Mutations in a minibinder against a Pseudomonas polyketide cyclase

The target was a polyketide cyclase from Pseudomonas, possibly a single domain of it.

Target sequence: MASVKYTAIIDADPQTIWHVLRQFDSIAEWHTGVAHCTVESGKSADTGGSIRKLTLAEGGFVRQRLLSIDNDLMEFSYGHEESELCITDFLASIKVRPEGDGSRSTVTWQAHFDMTNQDTTYHSIVSAFIIKGQQSLASKLMASMTITA

Starting binder sequence: RAKRPRIRRRALALLLSVFEDFTSNAATPAGNDGTFEFHDDTEEGEMSVKEFLKYILAQFLSR

Predicted complex (target, then binder):
């Protein structure tokens, strides 16, 4: 069993961050490691069971299934419906919590998975995707608050 | 079952992209790079993202 967990503070209130994250089909608009995202027809983007197909900026794809979403706790979880990686039992979650007086937030993105061999490449890909995502999210929120030419 | 030869190259490209963001991004405040925790059968740890990226790149390049 392998796991990764990345916790960072973002200078925005929790609801602002959650509004971006809860839109399951919009990850390509904020995650710069994702070139394109579509949701399979017949499902709402914020409904458990929805599947998104990500085309990755560095090549390849993954299909992810939304497993649970809780708007009160500002948390969702997802798994892999289809992946090019030699990993199994993939389960990831993102959660948002207020920090201090609530003008800032912690965002925690974690994943658990099994690898069938000792190839650190898969652990590295999962880790890099999460790190890139959190960096991209923070940058997008900063750009929304600042108009740049 | 069969290894994908291109996955290792894609992993390196993604890692270098992340590393470049953390070292070259003048718009992101320095020092707030968060805390990264990891665990597998042989290793576990907690470190900054920058330290983790250096660690992973060193292991990746040593192979």
């Amino acid at each position: 069993m392998a796991s990764v967990k990345y916790t960072a503070i973002i200078d925005a209130d929790p609801q602002t961050i959650w509004h971006v994250l809860r839109q399951f089909d919009s990850i390509a608009e904020w995650h710069t490691g994702v070139a394109h995202c579509t949701v399979e027809s017949g499902k709402s983007a914020d409904t458990g069971g929805s599947i998104r197909k990500l085309t990755l900026a560095e090549g390849g794809f993954v299909r992810q299934r939304l497993l649970s979403i809780d708007n009160d706790l500002m948390e969702f979880s997802y798994g892999h419906e289809e992946s090019e990686l030699c990993i199994t039992d993939f389960l990831a979650s993102i959660k948002v919590r207020p920090e201090g007086d609530g003008s800032r937030s912690t965002v925690t993105w974690q994943a658990h998975f099994d690898m069938t061999n000792q190839d650190t490449t898969y652990h590295s890909i999962v880790s890099a995707f999460i790190i890139k995502g959190q960096q991209s999210l923070a940058s997008k929120l900063m750009a929304s608050m600042t108009i740049t030419a | 079952r069969a290894k994908r030869p291109r996955i290792r190259r894609r992993a390196l490209a993604l890692l270098l992209s992340v590393f470049e963001d953390f070292t070259s991004n003048a718009a992101t405040p320095a020092g707030n790079d968060g805390t990264f925790e990891f665990h597998d059968d042989t290793e576990e740890g907690e470190m900054s993202v920058k330290e983790f990226l250096k660690y992973i790149l060193a292991q990746f390049l040593s192979r």

All structures and binding changes described here were computed by structure prediction, and none was measured.

The first mutant, made with the starting binder as the parent sequence, was D41→P, at a loop aspartate that grazed target M1 and Q118. Predicted affinity was essentially unchanged, and the parent sequence was kept. The proline lay against target M115 and Q118, while binder H39 gained a hydrogen bond to the backbone of target M1 and binder D40 reached target H123. These extra contacts brought no evident benefit.

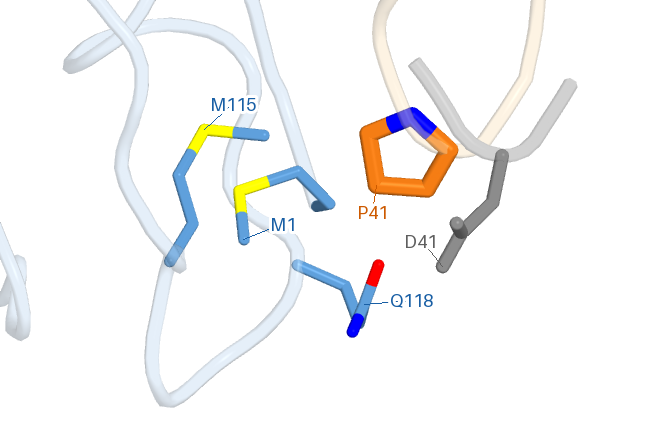
D41→P beside target M1, M115 and Q118, with the old side chain in gray, the new one in orange and target residues in blue. Only one of the repeated predictions is pictured each time, with dashes for its possible hydrogen bonds; the text follows the consensus of the predictions, so the two can differ.

I56→T put a small polar residue in the binder's third helix, where isoleucine had only brushed target S124. The mutation was predicted to be tolerated but was not adopted. Threonine made the same faint contact, so this position probably contributed little to the interface.

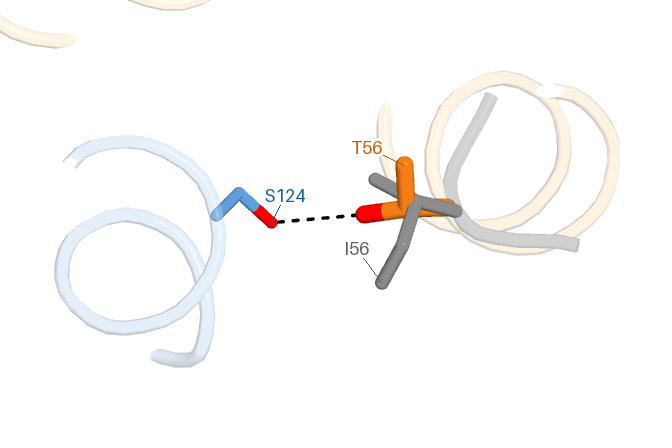
I56→T near target S124.

In the binder's first helix, R4→K replaced an arginine that had no lasting contact with the target. This mutant ranked level with the parent sequence, which stayed in place. Lysine formed a salt bridge with target D119, but such a pair, if exposed, may gain little over leaving both charges in water.

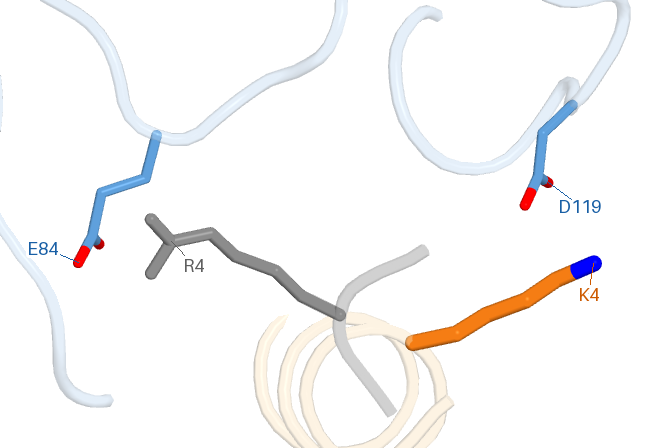
R4→K with target E84 and D119.

The next mutant combined F22→L and N32→D. In the first helix, F22 had rested on target I131 and Q135, and in the second, N32 had hydrogen-bonded to the backbone of target I9. The modelled interaction was about as strong as before, and neither mutation was kept. Leucine held on to Q135 but not I131, and aspartate barely reached I9, suggesting that neither lost contact was essential.

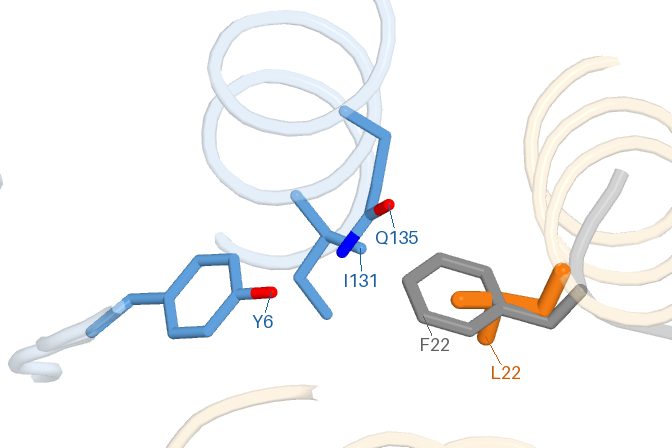
F22→L among target Y6, I131 and Q135.

T35→L altered a residue in the binder's strand that paired with target T7 through the backbone. Predicted affinity held steady, leaving the parent sequence as it was. Leucine preserved the pairing, as might be expected of a bond that does not involve the side chain. Elsewhere, binder L14 picked up target K132 and binder V18 lost target A128.

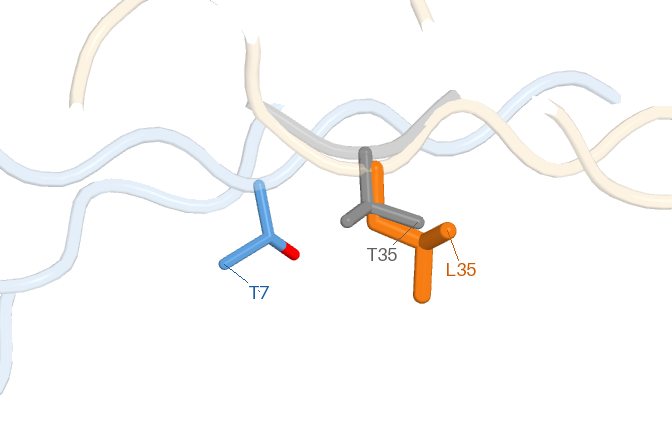
T35→L opposite target T7.

V18→G removed a side chain from the binder's first helix that had sat against A128, I131 and K132 on a target helix. The mutation was expected to reduce affinity and was discarded. No reliable bound arrangement emerged, so new contacts could not be read. Glycine offers no side chain for packing and tends to destabilize helices, and either effect could have been responsible.

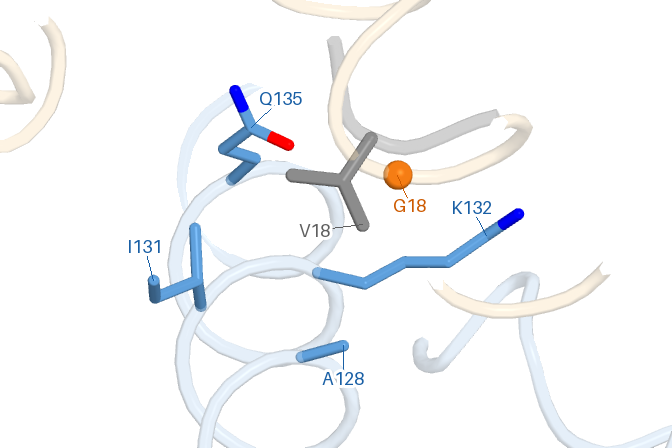
V18→G with target A128, I131, K132 and Q135.

E37→D and F38→D changed neighboring residues in the binder's strand. E37 had paired with the backbone of target K5 and leaned on that residue, while F38 had lightly touched target S3, V4 and H123. The mutant ranked worse and was dropped, and its placement on the target was uncertain. Aspartate is a poor strand former, so two in a row may have disturbed the pairing, although loss of the aromatic ring could also have mattered.

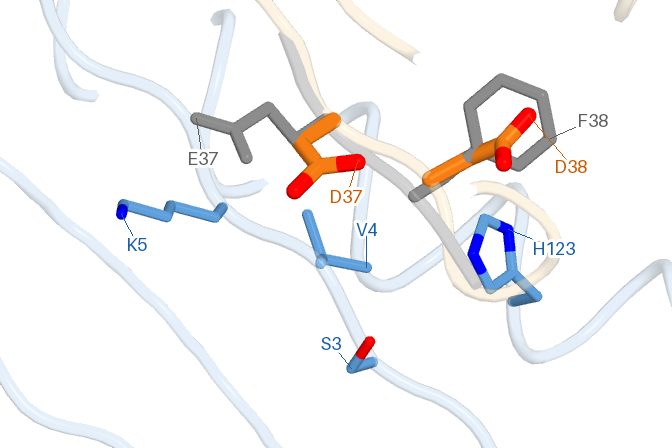
E37→D and F38→D with target S3, V4, K5 and H123.

N32→D was then made alone, again replacing the asparagine that bonded to the backbone of target I9. It was predicted to be neutral and was not carried forward. Aspartate, which lacks the amide hydrogen bond donor, had no consistent target contact. As in the earlier double mutant, that bond appeared dispensable.

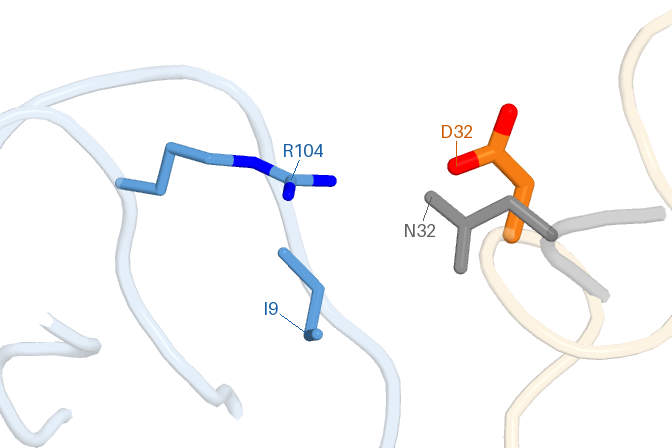
N32→D with target I9 and R104.

F36→I changed a strand residue whose ring had touched V4 and Y6 on the target's strand and S127 and I131 on its helix. Predicted affinity increased greatly, and this mutant became the parent sequence. Isoleucine contacted only Y6 and I131. Binder L14, D40 and D41 gained contacts with target K132, H123 and M115, respectively, while binder V18 lost target A128. A compact, β-branched side chain favors strand geometry and may have let the binder settle better between the target's strand and helix.

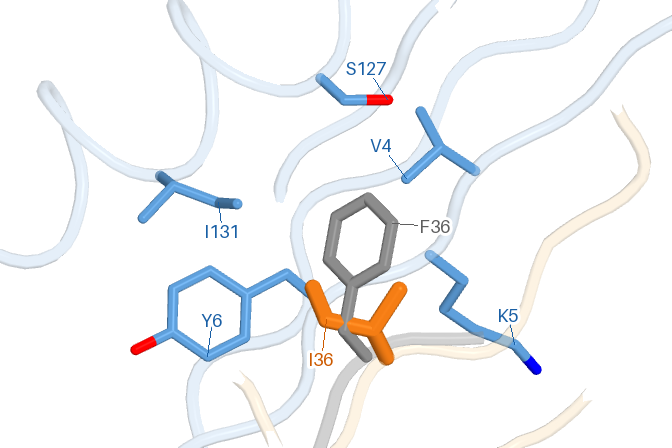
F36→I among target V4, K5, Y6, S127 and I131.

Two residues along the same strand, F38→V replaced a ring that now lay against target H123. The modelled interaction became much weaker, and the mutation was rejected. Valine still touched H123, but binder D40 and F52 both lost that residue, and binder D41 lost target M115. New contacts from binder R8 to target T121 and from binder I36 to target V4 did not compensate. The large ring probably organized the packing around H123, which would also fit the result with aspartate here.

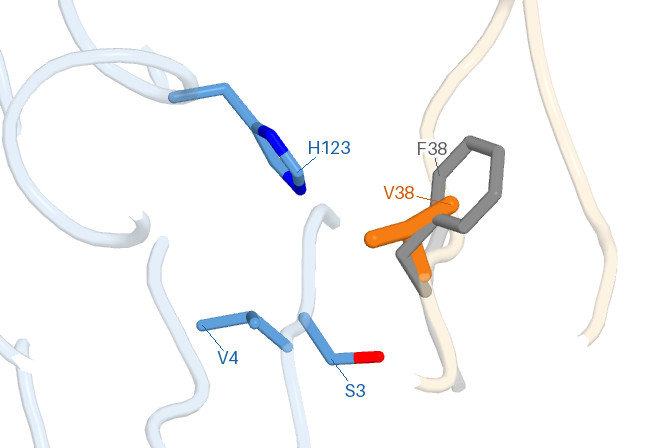
F38→V with target S3, V4 and H123.

I36→V was paired with D40→E. The isoleucine had contacted target Y6 and I131, and the loop aspartate had contacted target H123. Together the mutations were predicted to be tolerated, and the parent sequence was retained. Valine kept only Y6, while the longer glutamate reached target T120 as well as H123. Binder V18 regained target A128, and binder D41 and F52 lost target M115 and H123, respectively. The result fitted a preference for β-branching at position 36, though the two mutations could have offset each other.

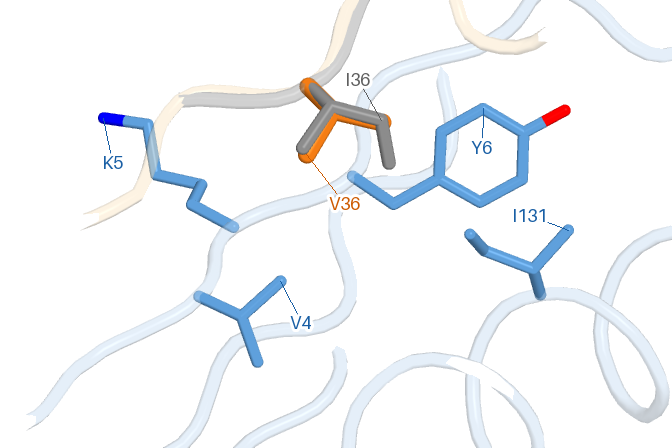
I36→V with target V4, K5, Y6 and I131.

R10→M removed a charge from the binder's first helix, where arginine had lain along target E58 and G59 and formed a salt bridge with target E84. The ranking hardly moved, so arginine stayed. Methionine preserved the packing on E58 and G59, and binder R6 took over the salt bridge. A long side chain therefore seemed sufficient here, at least with another arginine nearby.

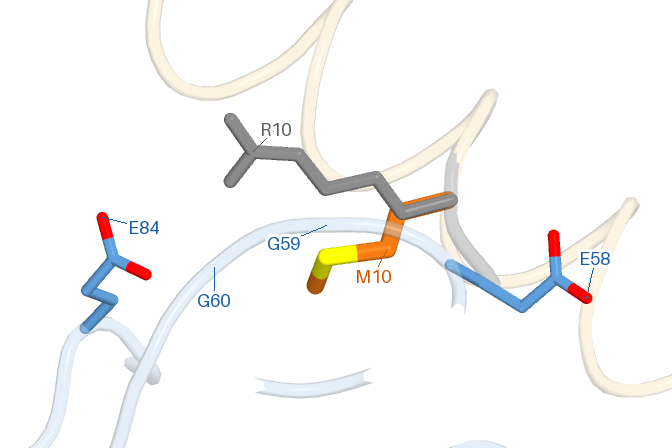
R10→M with target E58, G59, G60 and E84.

S17→R and F52→L were made together. The serine, in the first helix, had hydrogen-bonded to target K132, and the phenylalanine, in the third, had covered target H123, S127 and I131. This pair was predicted to be severely damaging and was discarded. The binder could not be placed with confidence. Arginine may have repelled K132, or leucine may have been too small to span the target helix, and the mutant could not distinguish these explanations.

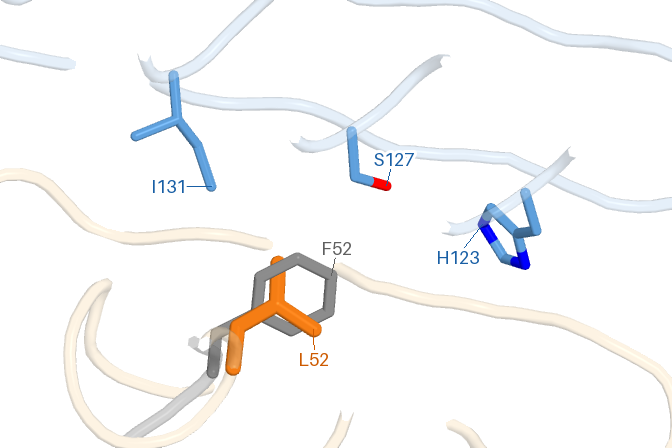
F52→L with target H123, S127 and I131.

T35→K returned to the strand position whose backbone bonded to target T7. No real change in affinity was predicted, and threonine was retained. Lysine kept the same pairing, as leucine had, so the nature of this side chain seemed to matter little.

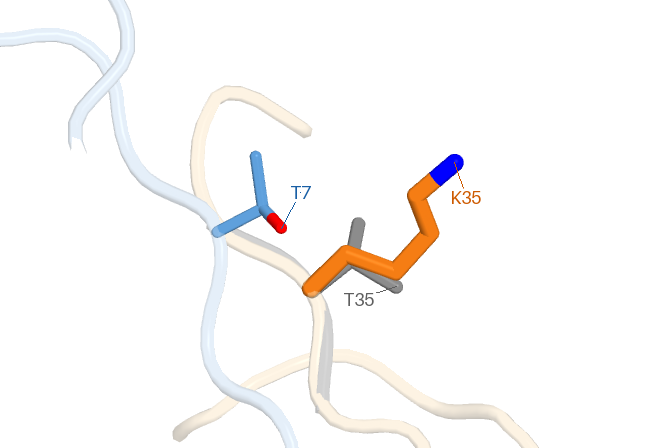
T35→K opposite target T7.

Another mutant joined G34→Q with F52→L. The glycine, in the loop just before the binder's strand, had skimmed target Y6, T7 and A8, while F52 had rested on target H123, S127 and I131. Predicted affinity decreased sharply, and the parent sequence was unchanged. Again there was no dependable model of the complex. Suspicion fell on F52→L, shared with the earlier double mutant, although glutamine could have contributed.

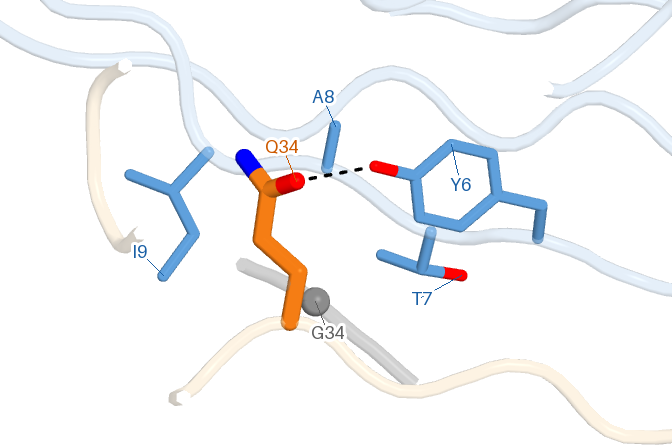
G34→Q with target Y6, T7, A8 and I9.

A27→I enlarged a binder loop residue that had made no regular contact with the target. The mutant ranked about the same as the parent sequence and was not taken further. Isoleucine reached target S139 and M142, and binder V18 regained target A128. The added hydrophobic contact may have been too peripheral to help.

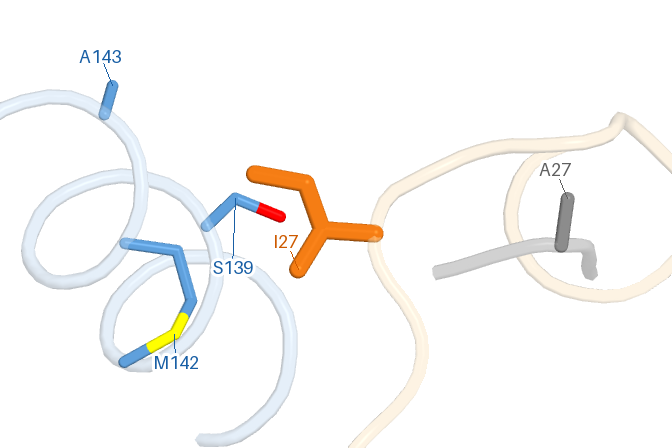
A27→I with target S139, M142 and A143, the old binder laid onto the new pose.

L14→I changed the branching of a residue in the first helix that had nestled against target A128, F129 and K132. The modelled interaction got weaker, so leucine was kept. Isoleucine held A128 and touched target E58 but lost F129 and K132, and binder F22 lost target I131. Branching next to the backbone is less comfortable in a helix and probably fitted this surface less well.

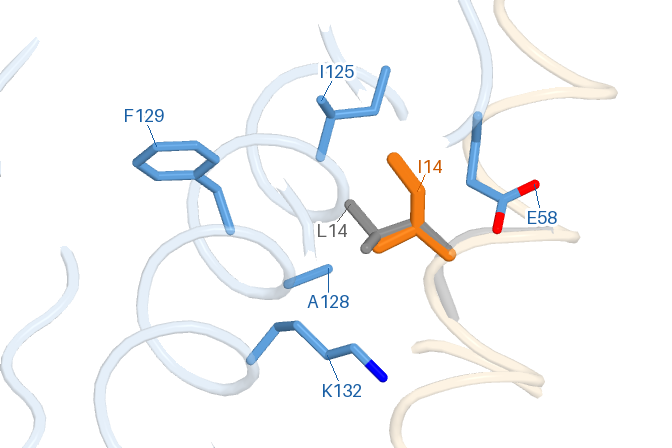
L14→I among target E58, I125, A128, F129 and K132.

F52→L and L53→Y altered adjacent residues of the third helix. F52 had packed against target H123, S127 and I131, whereas L53 had only grazed I131. The combination was expected to reduce affinity greatly and was rejected. It yielded no trustworthy pose. Every mutant containing F52→L had now behaved this way, pointing to a need for the ring, although that mutation was never tested alone.

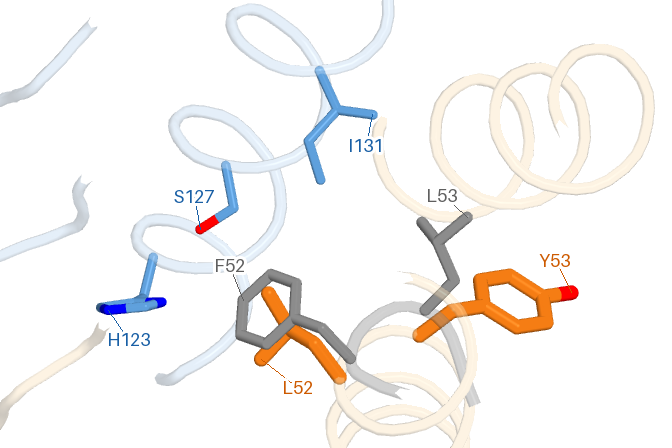
F52→L and L53→Y with target H123, S127 and I131.

G31→M and G34→E replaced two binder glycines. G31, in the second helix, had no stable target contact, and G34 had only skimmed target Y6, T7 and A8. The pair was expected to enhance affinity, and the mutant became the parent sequence. Methionine packed against target Y6, Q134, Q135 and A138. Glutamate lay on target Y6 and A8 and hydrogen-bonded to Y6 and the backbone of target I9, and binder D21 gained packing on target Q135. In exchange, binder D33 and T35 lost their backbone bonds to target Y6 and T7, and binder V49 lost target I131. Filling the space around Y6 probably outweighed these losses, but neither mutation could be credited separately.

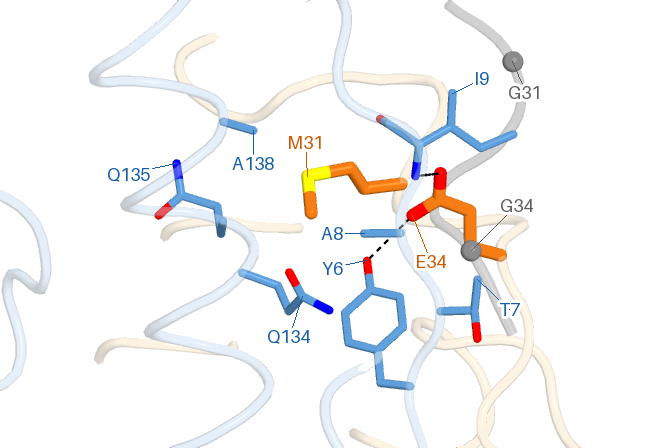
G34→E and G31→M with target Y6, T7, A8, I9, Q134, Q135 and A138.

The best design overall carried G31→M, G34→E and F36→I. It ranked far better than the starting binder, and its interface was predicted with confidence.

Final binder sequence: RAKRPRIRRRALALLLSVFEDFTSNAATPAMNDETIEFHDDTEEGEMSVKEFLKYILAQFLSR

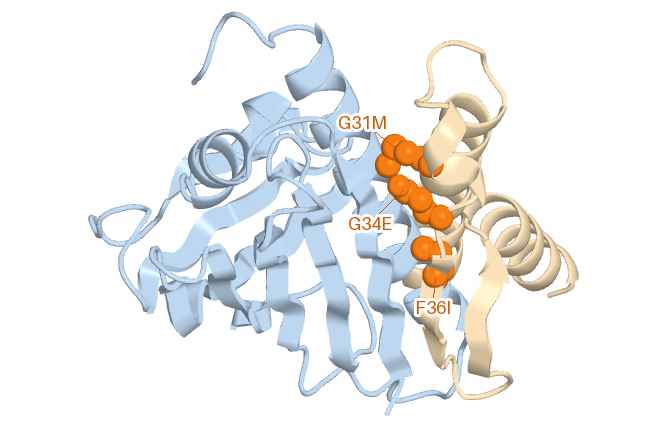
The whole final complex, with the target in pale blue, the binder in pale orange and side chains that differ from the start as orange spheres.

Taken together, the predictions favored a binder that paired with the target's N-terminal strand while covering the neighboring helix from H123 to A138. Binder E37 and H39 supplied backbone bonds to target K5 and S3. At binder position 36, against target Y6 and I131, the preference was for a compact β-branched residue, with isoleucine the best supported. Position 38 favored a large ring against target H123, and position 52 probably needed one across target H123, S127 and I131. In the binder's first helix, leucine at 14 and valine at 18 suited the surface around target A128. Methionine at 31 and glutamate at 34 were favored as a pair, surrounding target Y6 with nonpolar packing and hydrogen bonds.

The predictions argued against shrinking the rings at binder positions 38 and 52, placing glycine at 18 or isoleucine at 14, and putting consecutive aspartates at 37 and 38. The substitutions tried at binder positions 4, 10, 27, 32, 35, 41 and 56 made little predicted difference, even when they added a salt bridge or new packing. The modelled interface responded more to side-chain fit along the target's strand and helix than to extra contacts at its edges.